# Fitting a minibinder to the tellurite resistance protein TerB

A phenylalanine near the start of the target chain stands out at this site, because all three helices of the starting binder touch it. The target is the tellurite resistance protein TerB from Bacteroidota, possibly a single domain of it, and the binder has 63 residues. All structures and binding effects described here are computed, and none comes from an experiment.

Target sequence: MIGFFEHQYLSYKKNHIKNLLALAKVDGHMHEKEEALLYKIGKRYGLKDRQVKELVDSDEKHFMNVPDNHNDRMNLLYDLVLMVYADDVVDKHEIEFCEEAVEQFGMKKELVKWLLEEFHKGTPPPPDEWEEIKRAARENFSIQN

Starting binder: EPTAEEYASTLLFRMGYDIDDPKTQEFMEKLDKIVEESGKISDEELLEKLKKLYEDYKEYKNQ

Here is the predicted structure of the unmutated complex.
Amino acid sequence: MIGFFEHQYLSYKKNHIKNLLALAKVDGHMHEKEEALLYKIGKRYGLKDRQVKELVDSDEKHFMNVPDNHNDRMNLLYDLVLMVYADDVVDKHEIEFCEEAVEQFGMKKELVKWLLEEFHKGTPPPPDEWEEIKRAARENFSIQN
Amino acid sequence: EPTAEEYASTLLFRMGYDIDDPKTQEFMEKLDKIVEESGKISDEELLEKLKKLYEDYKEYKNQ
């Protein structure tokens, strides 16, 4: 019997990949470099290649499943930005998808451009740098009440 | 104090960054086993096990 937390943990990993798939298929087609990156990201999340393939091959429509907290939302954005850069061509529709996502997170659309500039500097930020970026994002791009 | 769920997702991101290291893969397997104890032990005990795993991971990375 799978415990409630264990079920949520597995769902979290799979929903992360499903959200990236929604971006990758925004114009109805997934590029080869984006598919390759999905498998790399799946590995980072402890998923087997066959688990990622099952999600990629699914005919199920993928809608944005907004993570419950800021940390998980930002970690999703991390990988959304990696997907946008996957084939060296920044696609307007993918940027718009990211902008809609950040608004659903309760954050300003300008966060997307800011993150793109941060990642343009080279390799993706390692975890400690990413923690500082997440903190700065919350401070500077949250939609205020 | 984070929940056990929040701690696990944070730890997953940190360890997953280095997933190509075979030793890190072993730590990821230990994370999965701790999560499998959900519903069998308290959330406080789960959180303590997750914290211990992270301390062991940091110790490994400092060697």

Besides meeting that residue, target Phe5, the binder's first helix runs past target Tyr9 and Tyr12 toward Tyr78, Pro127 and Trp130. Each mutant carries script-chosen replacements in the binder and is compared with the parent, the best design so far. Replacements carry forward only when a mutant becomes the new parent.

## 1. Y17W

Binder Tyr17, in helix 1, rests against target Pro126 and Pro127. What does the larger ring system of tryptophan do here?

Result: A predicted loss. Trp17 keeps target Pro127 but trades Pro126 for Tyr78, suggesting that the bulkier ring has to sit differently.

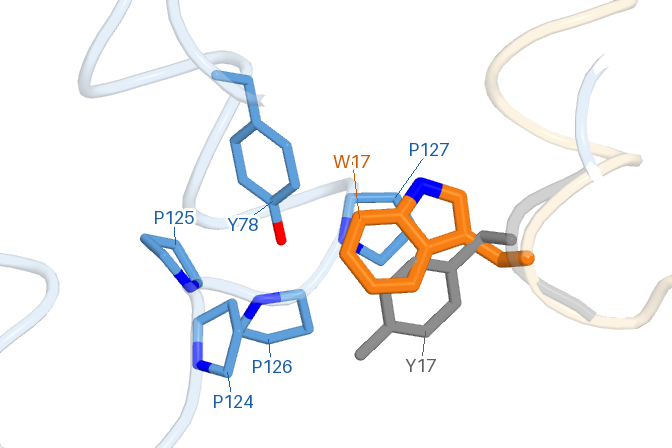
Y17W beside target Tyr78, Pro126 and Pro127, with the old side chain gray, the new one orange and target residues blue. Here and below, any dashes link polar atoms that lie close in one sampled model; some don't hold up in repeat predictions, and the text doesn't count them.

## 2. F13S and Q25L

Binder Phe13, in helix 1, nestles among target Asn75, Tyr78, Pro127 and Trp130, while binder Gln25, in helix 2, grazes target Lys43. How do serine and leucine compare?

Result: The mutant is predicted to bind far more weakly. Ser13 keeps only a hydrogen bond to target Asn75, and Leu25 makes no lasting contact. Losing the ring is the likelier cause, though the replacements are not tested separately.

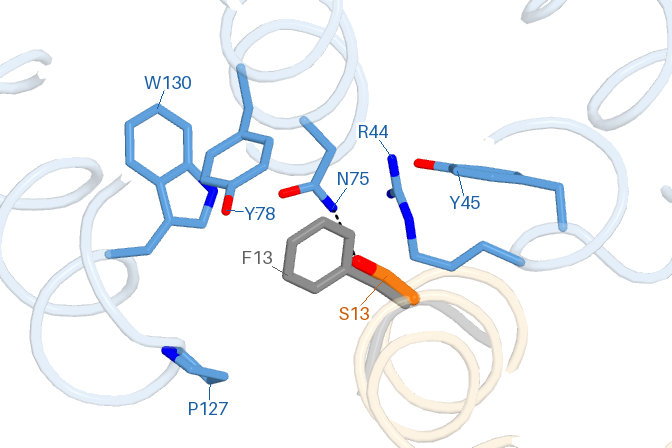
F13S among target Asn75, Tyr78, Pro127 and Trp130.

## 3. M28I and E36V

In binder helix 2, Met28 brushes target Arg44, Tyr45 and Gly46, and Glu36 lies against target Glu6, another negative charge. What happens with branched, nonpolar residues at both positions?

Result: Binding is less likely, by the model. Ile28 stays peripheral, Val36 still touches target Glu6, and binder Asp20 loses its salt bridge to target Lys43. Both new residues suit helices less well, which may contribute.

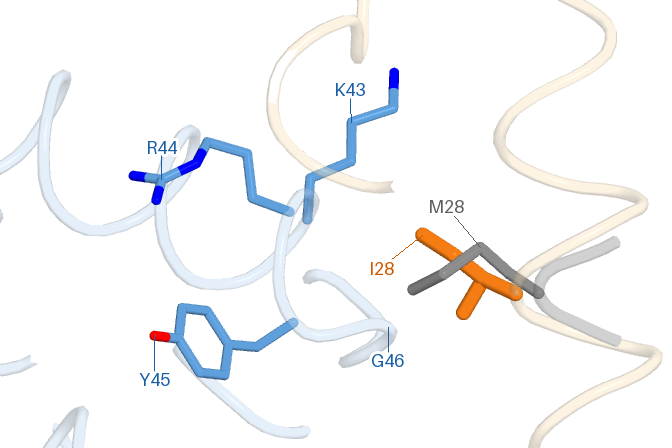
M28I near target Lys43, Arg44, Tyr45 and Gly46.

## 4. I19W

Ile19, in the binder loop after helix 1, leans on target Lys43 and Arg44. How does tryptophan fare there?

Result: A large predicted loss. Trp19 spreads over target Leu37, Lys40, Ile41, Arg44 and Leu82, while the salt bridge from binder Asp20 to target Lys43 disappears. The broader contact may come at the cost of displacing the loop.

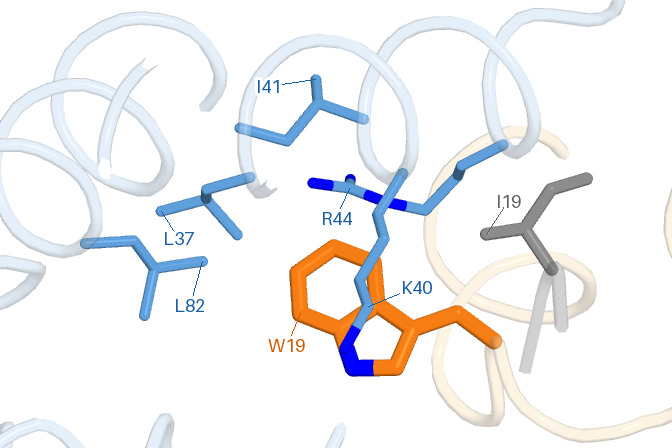
I19W with target Leu37, Lys40, Ile41, Arg44 and Leu82, the old binder overlaid on the new pose.

## 5. V35H

Binder Val35, in helix 2, sits against target Phe5, Glu6 and Tyr9. What is the effect of histidine?

Result: Predicted binding weakens. His35 touches target Phe5, Gln8 and Tyr9, but binder Leu12 loses target Tyr9 and Lys13. A larger side chain here probably disturbs the seating of helix 1.

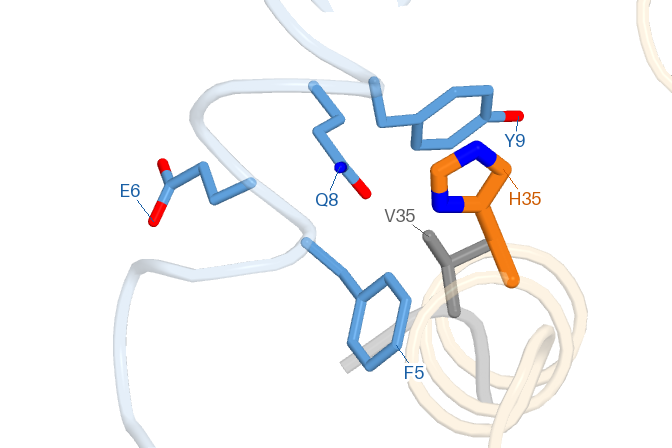
V35H beside target Phe5, Glu6, Gln8 and Tyr9.

## 6. F13I and Y17P

Binder Phe13 fills the space by target Tyr78 and Trp130, and binder Tyr17 covers target Pro126 and Pro127. What follows when they become isoleucine and proline?

Result: This mutant is much less likely to bind, by the model. Ile13 reaches target Asn75, Tyr78 and Asp79 but not Trp130, and Pro17 makes only glancing contact. Lost aromatic surface and proline's tendency to break helices could both matter.

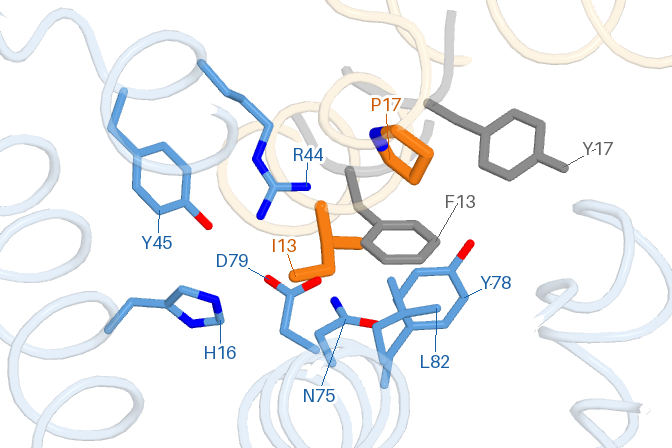
F13I and Y17P near target Asn75, Tyr78, Asp79 and Leu82.

## 7. Y17A

Alanine trims binder Tyr17, the partner of target Pro126 and Pro127, to a methyl group. How does the design respond?

Result: The predicted loss is large. The binder cannot be placed reliably, so no new contacts can be read. Since alanine suits helices, the missing ring is the likely cause.

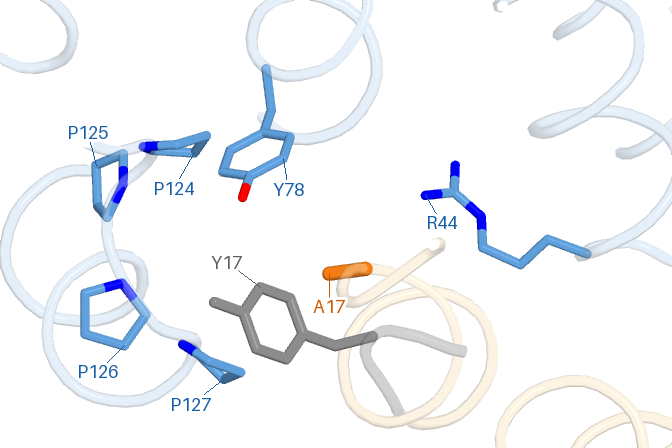
Y17A with target Tyr78, Pro126 and Pro127.

## 8. Y17V

Valine offers more nonpolar surface than alanine. What does it do in place of binder Tyr17, against the same target prolines?

Result: Again, much weaker binding is predicted, with no trustworthy pose. Nonpolar character alone seems insufficient without the reach and flat face of a ring.

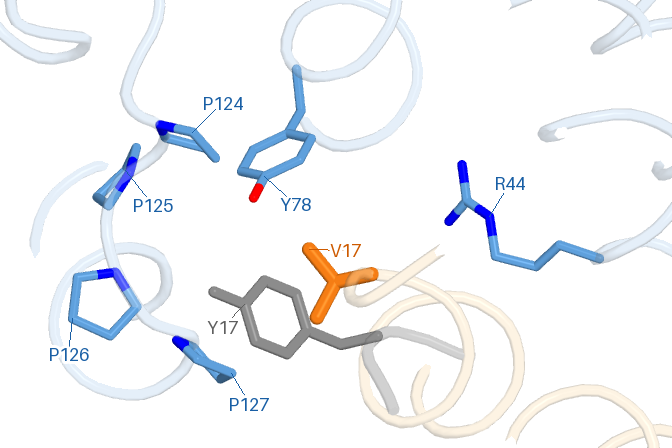
Y17V with target Tyr78, Pro126 and Pro127.

## 9. V35L and L46F

Binder Val35 touches target Phe5, Glu6 and Tyr9, and binder Leu46 meets that same Phe5 from helix 3. What comes of enlarging both?

Result: A steep predicted loss. Both new residues still touch target Phe5, but Leu35 lets go of target Glu6, and binder Ser9 of target Tyr12. Crowding is plausible, though neither replacement can be singled out.

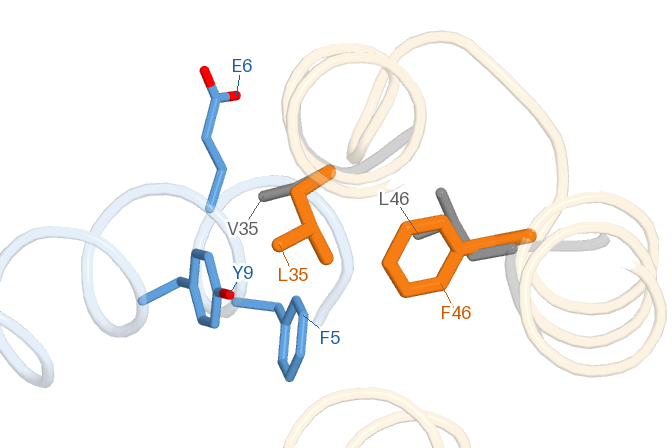
V35L and L46F around target Phe5, Glu6 and Tyr9.

## 10. F13Y and D32G

Binder Phe13 lies against target Tyr78 and Trp130, and binder Asp32, in helix 2, forms a salt bridge with target Lys13. What if the first gains a hydroxyl and the second loses its side chain?

Result: By the model, binding becomes far less likely, and the pose is uncertain. The hydroxyl may fit poorly, or glycine may loosen the helix while removing the salt bridge.

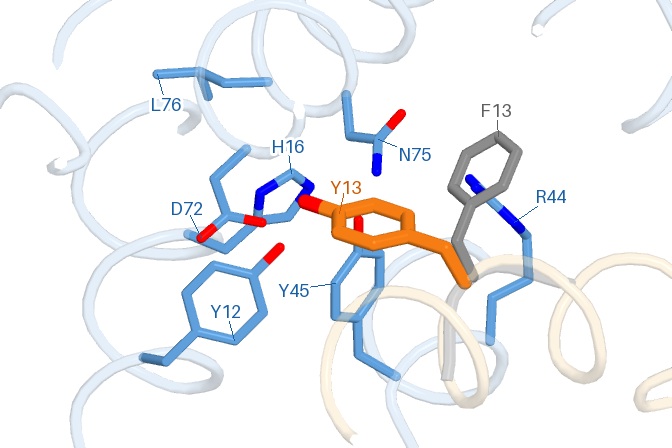
F13Y overlaid on the parent's pose, near target Tyr12, Tyr45 and Asn75.

## 11. S38M

Binder Ser38, in helix 2, touches target Phe5 and hydrogen bonds to its backbone. How does methionine compare?

Result: Predicted binding is essentially unchanged, and the parent stays. Met38 only skims target Phe5, while binder Glu6 picks up target Asn69. The serine's hydrogen bond appears dispensable.

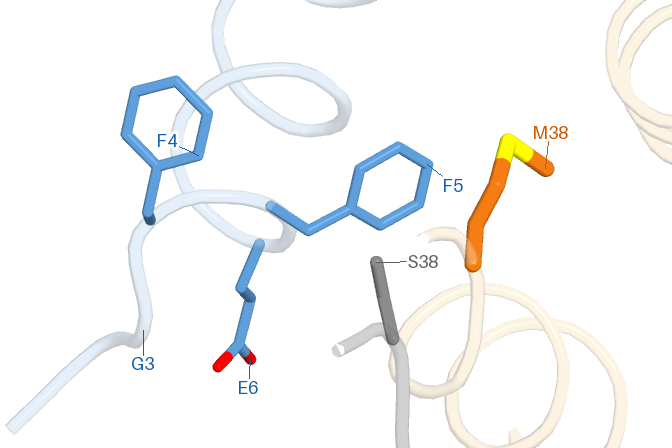
S38M beside target Gly3, Phe4, Phe5 and Glu6.

## 12. E36Y

Binder Glu36 sits against the like-charged target Glu6. What does an uncharged tyrosine change?

Result: The mutant is expected to bind much more weakly. Tyr36 still touches target Glu6, and binder Tyr17 moves from target Pro126 to Tyr78. These contacts do not explain so large an effect.

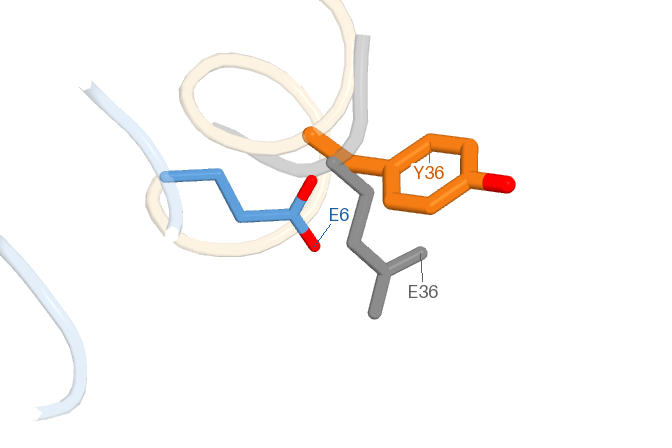
E36Y next to target Glu6.

## 13. R14Y

Binder Arg14, in helix 1, rests on target Pro127 and forms a salt bridge with target Asp128. What happens when tyrosine takes its place?

Result: A predicted gain, and this mutant becomes the parent. Tyr14 lies against target Pro127 and Glu131 and hydrogen bonds to the latter. Elsewhere, binder Leu50 reaches target Phe5, and binder Asp32 swaps its salt bridge for a hydrogen bond to target Tyr9. A ring against proline, with a partner for its hydroxyl, may be worth more than arginine's charge pair.

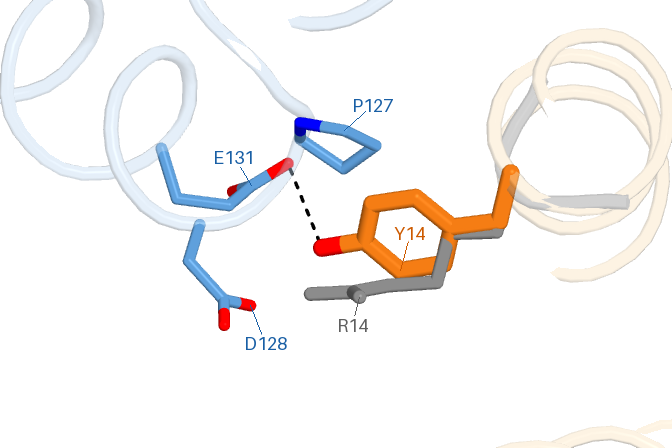
R14Y with target Pro127, Asp128 and Glu131.

## 14. L12Y and Y17R

In binder helix 1, Leu12 sits among target Tyr9, Tyr12, Lys13 and Tyr45, and Tyr17 still covers target Pro126 and Pro127. How do tyrosine and arginine fare, respectively?

Result: Predicted binding drops sharply, and no dependable pose emerges. Tyrosine may overfill the leucine's space, although losing the ring at binder position 17 could be enough by itself.

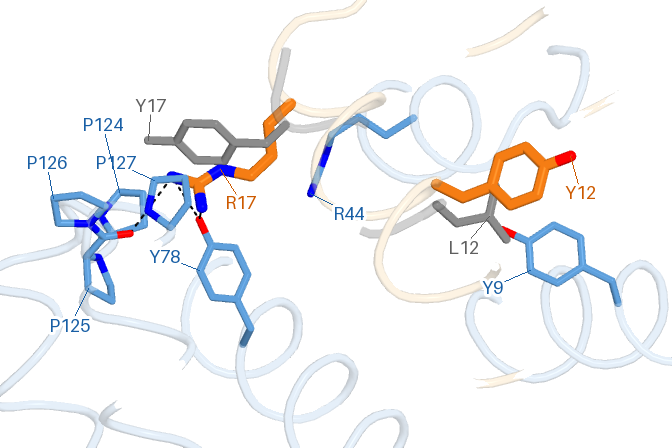
L12Y and Y17R with target Tyr9, Arg44, Tyr78 and Pro127.

## 15. A4S and F13Q

Binder Ala4, early in helix 1, touches target Phe5, and binder Phe13 now contacts target Asn75, Tyr78 and Trp130. What is the effect of making both polar?

Result: A large predicted loss. Ser4 keeps its contact, while Gln13 hydrogen bonds to target Tyr45 and touches Asn75 but leaves Tyr78 and Trp130. As with serine at position 13, a hydrogen bond probably cannot replace aromatic packing, though A4S may share the cost.

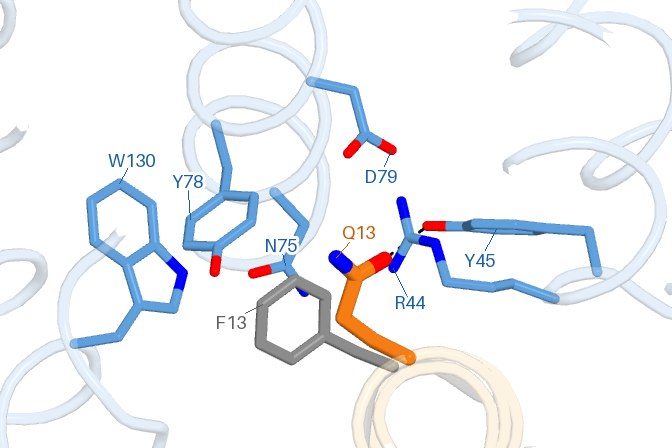
F13Q among target Tyr45, Asn75, Tyr78 and Trp130.

## 16. Y17F and L50F

Binder Tyr17 meets target Pro126 and Pro127, and binder Leu50, in helix 3, meets target Phe5. What if both become phenylalanine?

Result: The mutant is about as likely to bind, by the model, so neither replacement is kept. Phe17 settles against target Arg44 and Tyr78, and Phe50 stays on target Phe5. Unless the two effects cancel, the ring at position 17 matters more than its hydroxyl.

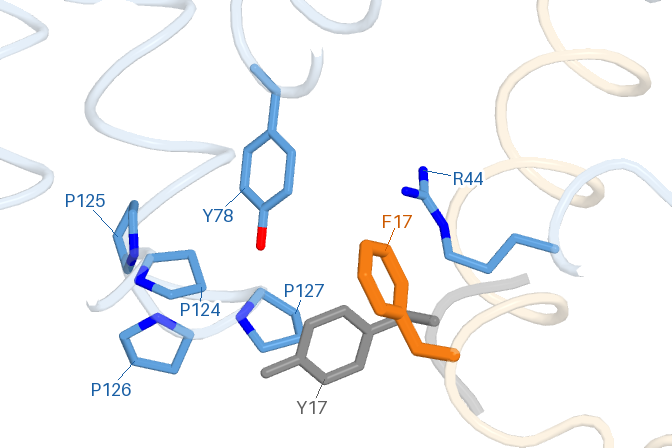
Y17F near target Arg44, Tyr78, Pro126 and Pro127.

## 17. E5M and S9T

In binder helix 1, Glu5 touches target Phe5, while Ser9 touches target Tyr12 and hydrogen bonds to target Asp72. How do methionine and threonine compare?

Result: The mutant is predicted to bind more tightly and becomes the parent. Met5 extends across target Phe5, Gln8 and Tyr9, and Thr9 preserves the serine's contacts. Hydrogen bonds also form from binder Glu6 to target Asn69 and from binder Tyr14 to target Lys134. Flexible, nonpolar methionine plausibly suits this aromatic patch better than glutamate, but the credit belongs to the pair.

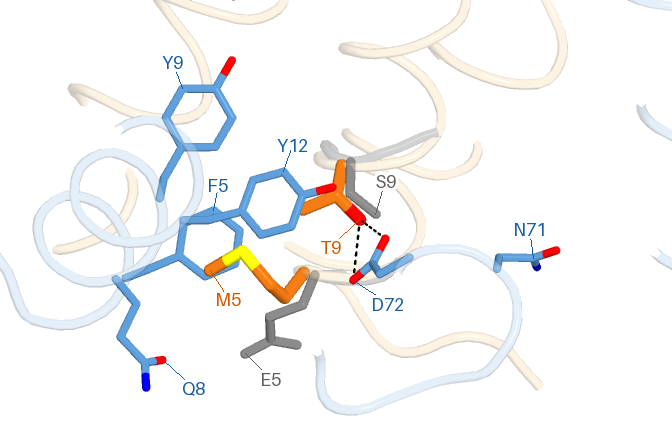
E5M and S9T with target Phe5, Gln8, Tyr9, Tyr12 and Asp72.

## 18. E36K

Binder Glu36 now only brushes target Glu6. What does reversing its charge with lysine do?

Result: Much weaker binding is predicted. Lys36 finds no stable partner and the binder shifts, losing hydrogen bonds to target Asn69 and Glu131 while regaining the salt bridge to target Lys43. Why such a peripheral replacement moves the binder is unclear.

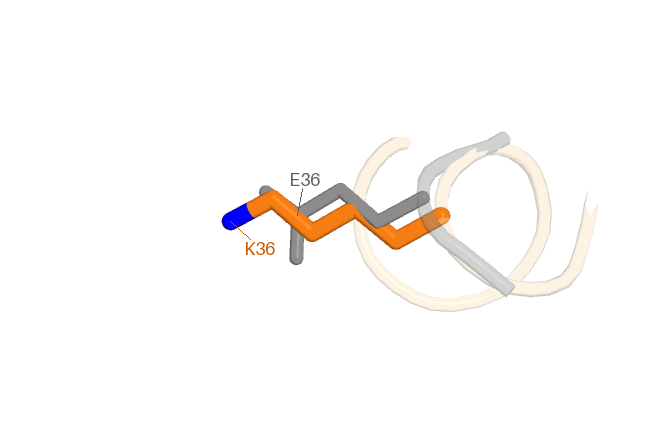
E36K, with the old binder overlaid on the new pose and no target residue near enough to draw.

## What this target wants from a binder

The best design overall is mutant 17, which carries E5M, S9T and R14Y. It is predicted to bind more tightly than the starting binder, and its interface is modelled with confidence.

Final binder: EPTAMEYATTLLFYMGYDIDDPKTQEFMEKLDKIVEESGKISDEELLEKLKKLYEDYKEYKNQ

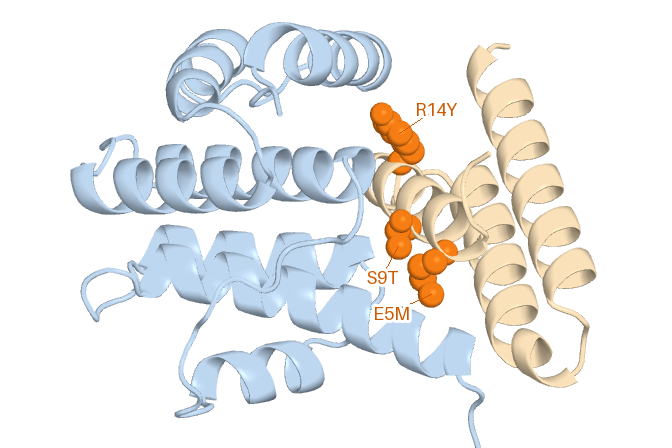
The final complex, with the target pale blue, the binder pale orange and the E5M, S9T and R14Y side chains as orange spheres.

Binder helix 1 carries most of the interface. The predictions favor phenylalanine at position 13, against target Tyr78 and Trp130, although every mutant replacing it also changes another residue. They favor tyrosine at 14, against target Pro127 and Glu131, and tyrosine or perhaps phenylalanine at 17. Earlier in the helix, they favor Met5 together with Thr9, combining nonpolar cover for target Phe5 and Tyr9 with a hydroxyl for target Asp72. Binder Leu12 remains among the target's tyrosines.

Around target Phe5, the favored design keeps modest nonpolar side chains: binder Ala4, Val35, Leu46 and Leu50. Binder position 38 tolerates serine or methionine.

In the binder, the predictions argue against removing the rings at 13 or 17, placing tryptophan at 17 or 19, and enlarging position 35. They also favor keeping Glu36 despite its like-charged neighbor on the target. At this site, neither extra contact nor a tidier charge pattern guarantees a predicted gain.